A phenylalanine on a strand of the target, 8-oxo-dGTP diphosphatase from Thermoplasmata, gives this site an aromatic landmark among many acidic side chains. The binder is a 91-residue helical minibinder. All structures and changes in binding described here come from computation, not from measurement.

Target sequence (possibly a single domain of the protein): MVEVSAGIIIHDSKILCFQKGVVKHPYLSNKWEFPGGKAEKGEDPKDTIIRELSEELRMDISHQKIEFLCDTEYDYPDFHLLMHSFLIFVNDPQFTLTEHISSKWCTVEELNEIDWAEADKAVVKAIEEYYA

Starting binder: VADGLLSATELFAALRELRRARGVTSLVYSPEEKEIYEAYDRARREVDTEEGYERARRRVRELIERFGGSDLVPILRDLLESIDAAWRAQQ

Co-folded model of the target and the binder:
Amino acid sequence: MVEVSAGIIIHDSKILCFQKGVVKHPYLSNKWEFPGGKAEKGEDPKDTIIRELSEELRMDISHQKIEFLCDTEYDYPDFHLLMHSFLIFVNDPQFTLTEHISSKWCTVEELNEIDWAEADKAVVKAIEEYYA
Amino acid sequence: VADGLLSATELFAALRELRRARGVTSLVYSPEEKEIYEAYDRARREVDTEEGYERARRRVRELIERFGGSDLVPILRDLLESIDAAWRAQQ
Repeated sequence: MVEVSAGIIIHDSKILCFQKGVVKHPYLSNKWEFPGGKAEKGEDPKDTIIRELSEELRMDISHQKIEFLCDTEYDYPDFHLLMHSFLIFVNDPQFTLTEHISSKWCTVEELNEIDWAEADKAVVKAIEEYYA
Repeated sequence: VADGLLSATELFAALRELRRARGVTSLVYSPEEKEIYEAYDRARREVDTEEGYERARRRVRELIERFGGSDLVPILRDLLESIDAAWRAQQ
């Protein structure tokens, strides 16, 4: 089991979506995802997402509103994923891409137009449910 | 991680098991379930001082009282016991 945290960055009711580049697993290459990653030893999921967004986006969310949204699971061919997803309401939308190749601010309705990695599709549905 | 305190992994596993047992199909955690995570998150940051420990205990006790007959209460009791254990481990 691979346990990760993901962050759903929200500013002015829009959601920031990110595209991966070419990666080891072909089913993830060039797919869109919410940023995040695996916990370091002893790291709580909330602390994981704070660290990952600093690393991946140069975004400091330590003083922002962070709300737990959902747990989701997915069976990829090579591993089982458990993902803890957090809503992150940011006052300052500025960021720097350090790992992802593209980004897009989307309305909730526009999320259905994005070519999501399979595991992230459940998170999109959770977002839609949250805003319903 | 504080000795004796539930891990996030253990807390989320307990919540997922309860949701399965209830037949919950919603992806989004309920306000009550989110309050439990928030109480846990505050506790892990606070149990290193006497004032923080007392606040963490009080918050969880208030949730237990408010949630009354809910089947979330056993999870809250486990959390409360782990807060006490974590504080004792630091003494």

That phenylalanine is the target's F68. In the starting design, the binder's F12 (helix 1) and Y37 (helix 2) both rest against it. The loop between these helices pairs with the target's strand at L69 and reaches the target helix carrying A126 and E129. Farther along, the binder's helix 2 faces the target's charged D44, K46 and D47. Each candidate is made from the baseline, the best design so far, and compared with it.

## Candidate 1: L27I

L27I is predicted to bind worse. In the binder's loop, L27 lies against the target's K125 and A126 while its backbone hydrogen-bonds to the target's E129. Isoleucine keeps the packing but loses the hydrogen bond, and the binder's V28 loses contact with the target's Y130. The altered shape probably seats the loop less well.

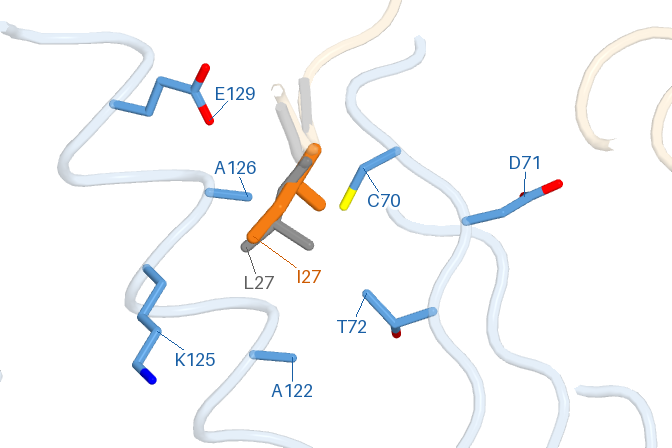
L27I near the target's K125, A126 and E129, with the old side chain gray, the new one orange and target residues blue. Each close-up shows one of several predicted models, with close polar atoms joined by dashes; the text follows the consensus of the predictions, so the two can differ.

## Candidate 2: I83V

I83V leaves the modelled interaction about the same. The position is on the binder's helix 4, where neither side chain makes steady contact with the target. Elsewhere, the binder's Y29 stops packing against the target's D71, at no evident cost.

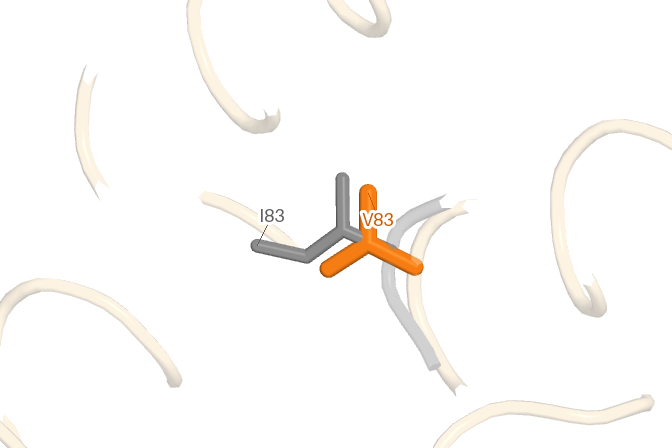
I83V, with no target residue close enough to draw.

## Candidate 3: L18M+L27F+Y37R+I75V

L18M+L27F+Y37R+I75V is expected to be a far weaker binder, and it has no reliable predicted placement on the target. The binder's L18 and I75 have no steady target contacts, so suspicion falls on the other replacements. F27 adds bulk to the loop, and R37 puts a charge where a ring meets the target's F68 and F86. Neither is isolated here.

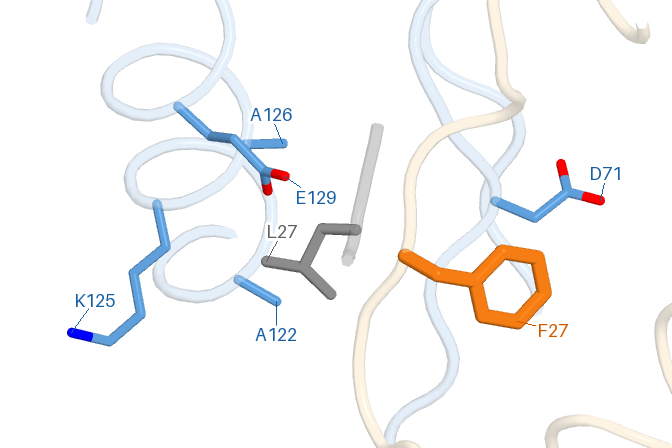
L27F, with the variant laid onto the earlier design's pose, near the target's A122, K125, A126 and E129.

## Candidate 4: F12L+Y29D+Y40E+D41M

With F12L+Y29D+Y40E+D41M, the modelled interaction gets much weaker, and how the chains would meet is uncertain. The binder gives up the F12 ring that lies against the target's P45, F68, D71 and H84, along with D41's salt bridge to the target's K46. Tyrosines that hydrogen-bond to the target's D71 and D44 become acids themselves. Repulsion is plausible, but the causes cannot be separated.

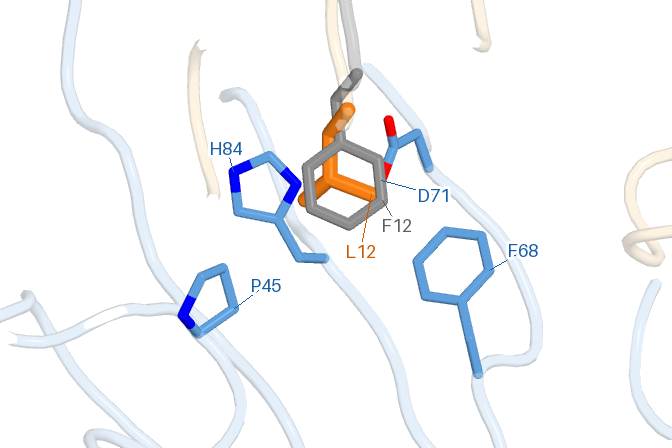
F12L among the target's P45, F68, D71 and H84.

## Candidate 5: S26Y+V28L+Y40T+R44N

S26Y+V28L+Y40T+R44N is predicted to bind far worse, with no dependable model of the complex. The binder's loop gains bulk where S26 and V28 meet the target's E129. On helix 2, shorter neutral residues replace Y40, which hydrogen-bonds to the target's D44, and R44, which forms salt bridges with the target's D44 and D47. Either region could be responsible.

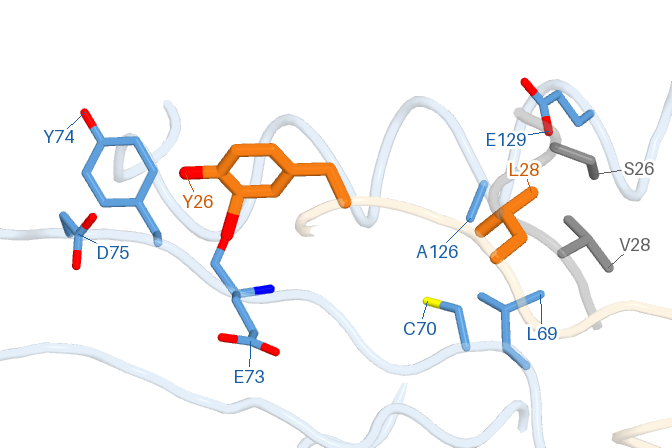
V28L and S26Y near the target's L69, C70, A126 and E129.

## Candidate 6: Y40F

Y40F makes the modelled interaction weaker. Without its hydroxyl, this residue of the binder's helix 2 only grazes the target's D44 instead of hydrogen-bonding to it. The binder's Y37 also loses its bond to D44, and T9 its bond to the target's E3. Some new packing appears elsewhere, but the result suggests that D44 needs a polar partner.

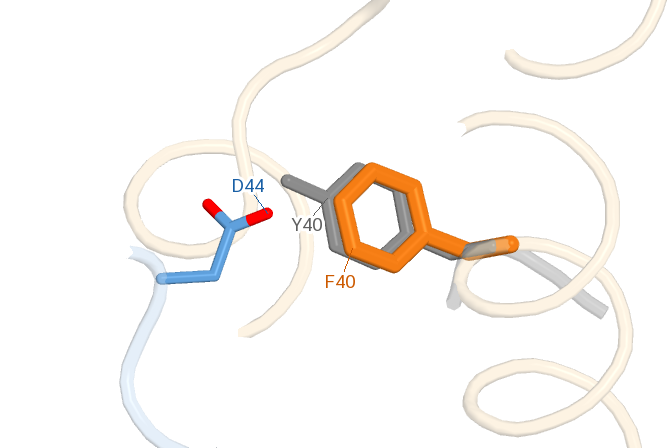
Y40F beside the target's D44.

## Candidate 7: V28A

V28A is expected to be a much stronger binder and becomes the baseline. In the binder's loop, valine touches the target's L69, A126, E129 and Y130. Alanine packs only against A126, but its backbone now hydrogen-bonds to E129, and the neighbouring L27 reaches the target's A122.

The gain comes even though the binder's T9, S26 and Y29 lose hydrogen bonds. A likely explanation is that the smaller side chain lets the loop settle against the target's helix.

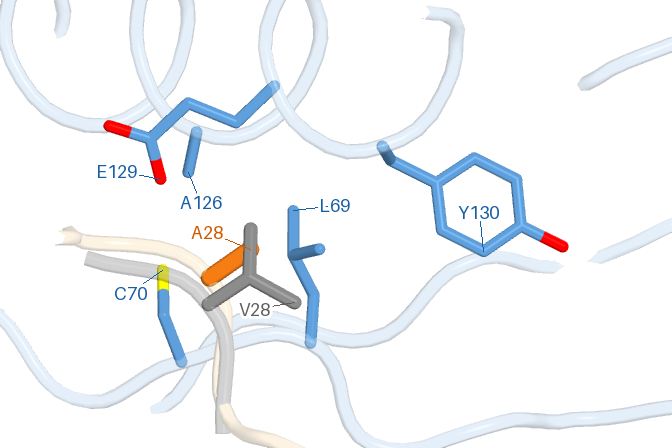
V28A near the target's L69, A126, E129 and Y130.

## Candidate 8: Y29V

Predicted binding is essentially unchanged by Y29V, so the baseline keeps its tyrosine. This binder loop residue trades packing on the target's C70 and D71 for packing on L69, while staying against F68. Its backbone hydrogen bond to L69 survives, which suggests that the main-chain pairing matters more than the ring.

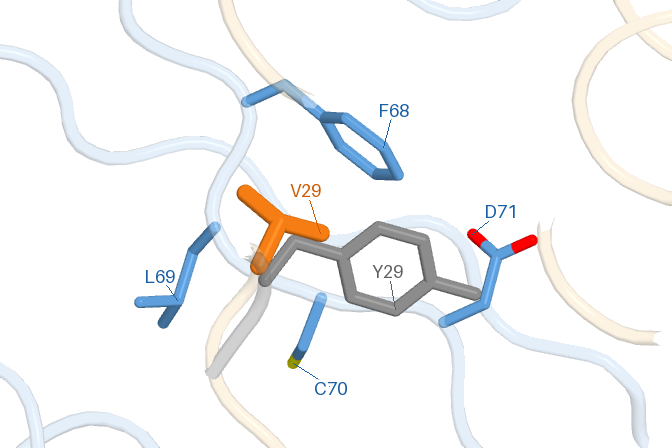
Y29V along the target's F68, L69, C70 and D71.

## Candidate 9: Y37F

Y37F is predicted to bind worse. The ring on the binder's helix 2 still lies against the target's F68 and F86, and now touches K46 too, but it cannot hydrogen-bond to the target's D44. As with Y40F, taking a donor away from that aspartate seems to be costly.

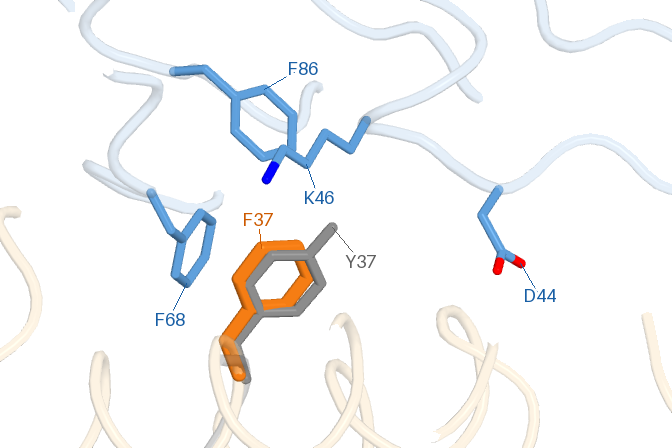
Y37F among the target's D44, K46, F68 and F86.

## Candidate 10: R45K

R45K has no appreciable effect on the modelled interaction and is not kept. On the binder's helix 2, arginine and lysine both put a positive charge near the target's K46, so the like-charge pairing remains.

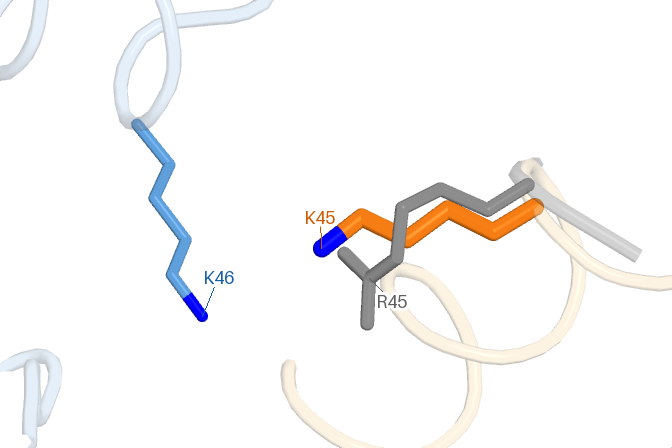
R45K next to the target's K46.

## Candidate 11: L27V

With L27V, the modelled interaction gets stronger, and this design becomes the baseline. Valine keeps the binder loop's packing on the target's A122, K125 and A126 and its backbone bond to E129, while adding contact with the target's C70.

Isoleucine is also branched next to the backbone, so branching alone does not explain the gain. Valine's compactness may suit the space better, although isoleucine was tried before V28A changed the neighbouring residue.

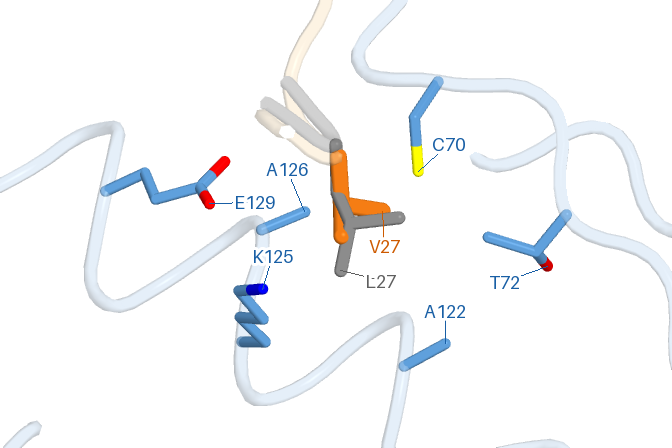
L27V among the target's C70, A122, K125, A126 and E129.

## Candidate 12: V1T

V1T is predicted to bind about as well as the baseline. The valine at the binder's N-terminus only brushes the target's G42, and threonine makes no lasting contact, so little is at stake.

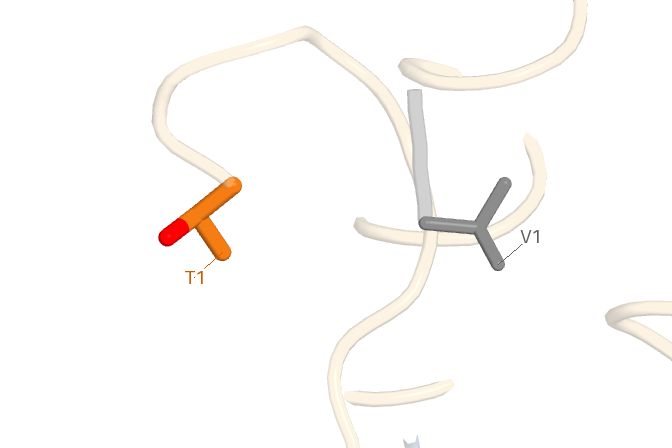
V1T, with the old binder laid onto the new pose and no target residue near enough to draw.

## Candidate 13: T25D

The modelled interaction holds steady with T25D, which is not adopted. Aspartate could in principle pair with the target's K125, but like threonine it makes only glancing contact from this spot in the binder's loop.

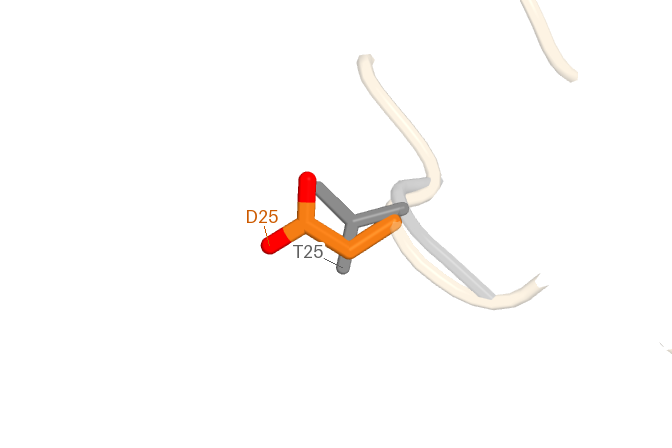
T25D, with no target residue within drawing range.

## Candidate 14: A28K+K34M+Y37V+R45K

A28K+K34M+Y37V+R45K is expected to be a far weaker binder, and no trustworthy arrangement of the complex emerges. In the binder, lysine fills the loop position where shrinking helped, M34 cannot form K34's salt bridge with the target's E67, and V37 lacks both the ring and the hydroxyl of tyrosine. R45K made little difference alone in an earlier baseline, but blame cannot be assigned among the rest.

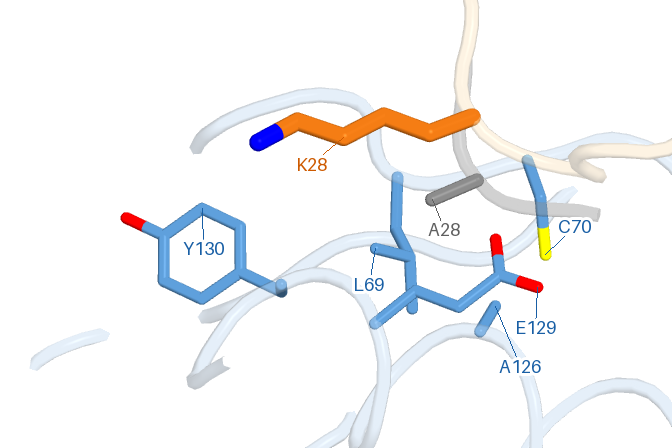
A28K near the target's L69, A126, E129 and Y130.

## Candidate 15: R45K

R45K, now in the baseline carrying V27, again leaves predicted binding about level. Here the binder's R45 has a salt bridge with the target's D47, which lysine loses while staying near the target's K46. That bridge appears to contribute little.

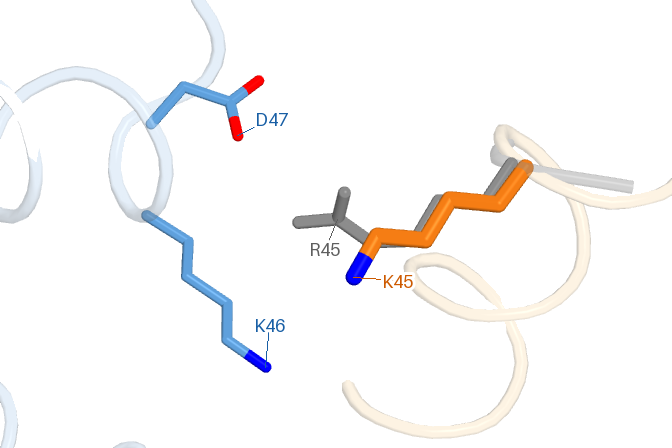
R45K beside the target's K46 and D47.

## Candidate 16: F12Y+Y37F+Y40R+D41Y

F12Y+Y37F+Y40R+D41Y is predicted to bind better, and the whole set enters the baseline. On the binder's helix 1, the ring at position 12 leaves the target's P45, F68 and H84. As tyrosine it packs against the target's D71, E73 and L82 and hydrogen-bonds to E73. The binder's T9 and Y29 regain hydrogen bonds to the target's E3 and D71, while R16 loses its contacts with D71 and L82.

On helix 2, F37 keeps only the contact with the target's F68, and R40 replaces a hydrogen bond to the target's D44 with a salt bridge. Y41 gives up aspartate's salt bridge to the target's K46 but removes a negative charge beside D44. It packs along the target's D44, K46 and D47 and hydrogen-bonds to D47.

No single replacement can take the credit. Y37F was unfavorable alone, and it may be tolerated here because R40 now offers D44 a charged partner.

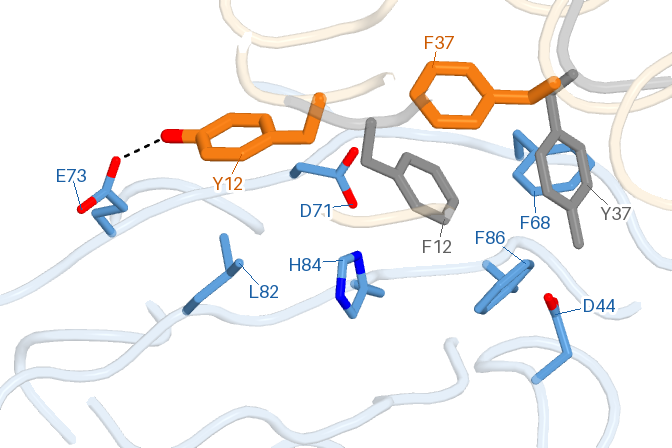
F12Y and Y37F with the target's D44, F68, D71, E73 and L82.

## Candidate 17: Y41V

Y41V is expected to be neither a stronger nor a weaker binder, and Y41 stays. Valine on the binder's helix 2 touches the target's F68 in place of D44, K46 and D47, and the binder's R45 loses its salt bridge to D47. The tyrosine's contacts thus seem dispensable. What both residues share is the absence of the original negative charge.

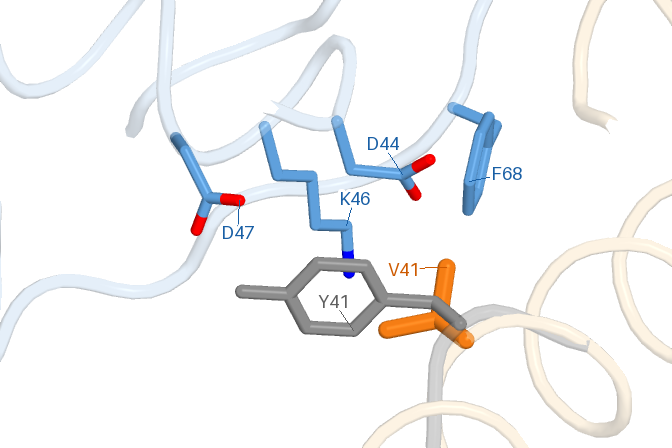
Y41V among the target's D44, K46, D47 and F68.

## Candidate 18: F37V

F37V barely alters the modelled interaction and is not carried forward. Valine still reaches the target's F68 from the binder's helix 2. The binder's Y12 gains contact with the target's P45, F68 and H84, perhaps making up for the missing ring, while A8 and T9 lose their contacts with the target's P45 and E3.

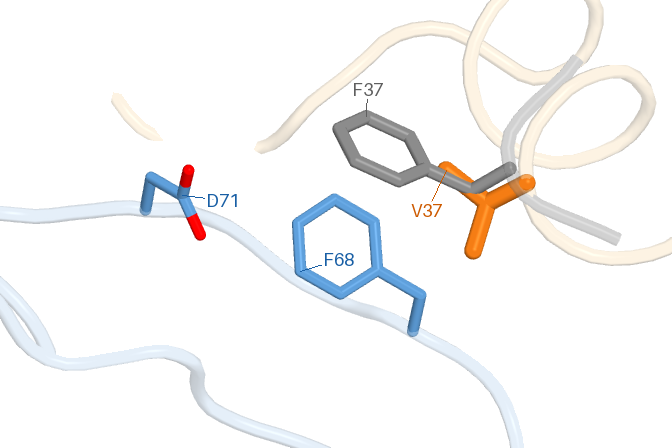
F37V near the target's F68 and D71.

## Candidate 19: F37H

With F37H, predicted binding stays about the same, so the baseline stands. Histidine packs against the target's F68 as phenylalanine does, and the binder's Y29 adds packing on the target's L69. In this background, the binder's position 37 appears to accept quite different side chains that reach F68.

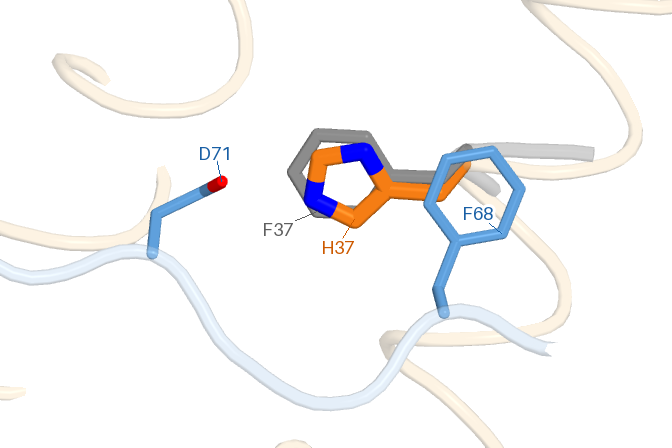
F37H near the target's F68 and D71.

## The best design and what the target favors

The best design is candidate 16, which carries F12Y+L27V+V28A+Y37F+Y40R+D41Y relative to the start. It is predicted to bind far better than the starting design, and its modelled interface is confident.

Final binder: VADGLLSATELYAALRELRRARGVTSVAYSPEEKEIFEARYRARREVDTEEGYERARRRVRELIERFGGSDLVPILRDLLESIDAAWRAQQ

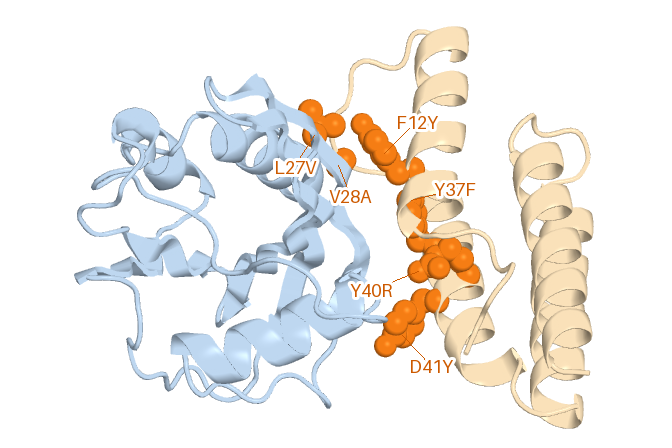
The whole final complex, with the target pale blue, the binder pale orange and side chains that differ from the start as orange spheres.

The predictions most clearly favor a compact binder loop. Valine at 27 and alanine at 28 sit against the target's A126, with their backbones hydrogen-bonded to the target's E129. Binder position 29 pairs with the backbone of the target's L69 and accepts tyrosine or valine.

They also favor hydrogen-bond donors or positive charge facing the target's D44, supplied in the best design by the binder's R40 and R44. Next to these, an uncharged residue at 41 works, and with R40 present, phenylalanine, valine or histidine at 37 can cover the target's F68. The best design also sets the binder's Y12 and R16 against the target's E73, and K34 against the target's E67, though none of these is tested alone.

The main things to avoid are extra bulk at binder positions 27 and 28, and removing a donor to the target's D44 without supplying another. Acids facing the target's D44 or D71 also look risky, on the weaker evidence of combined replacements. The replacements tried at binder positions 1, 25, 45 and 83 make little predicted difference on their own.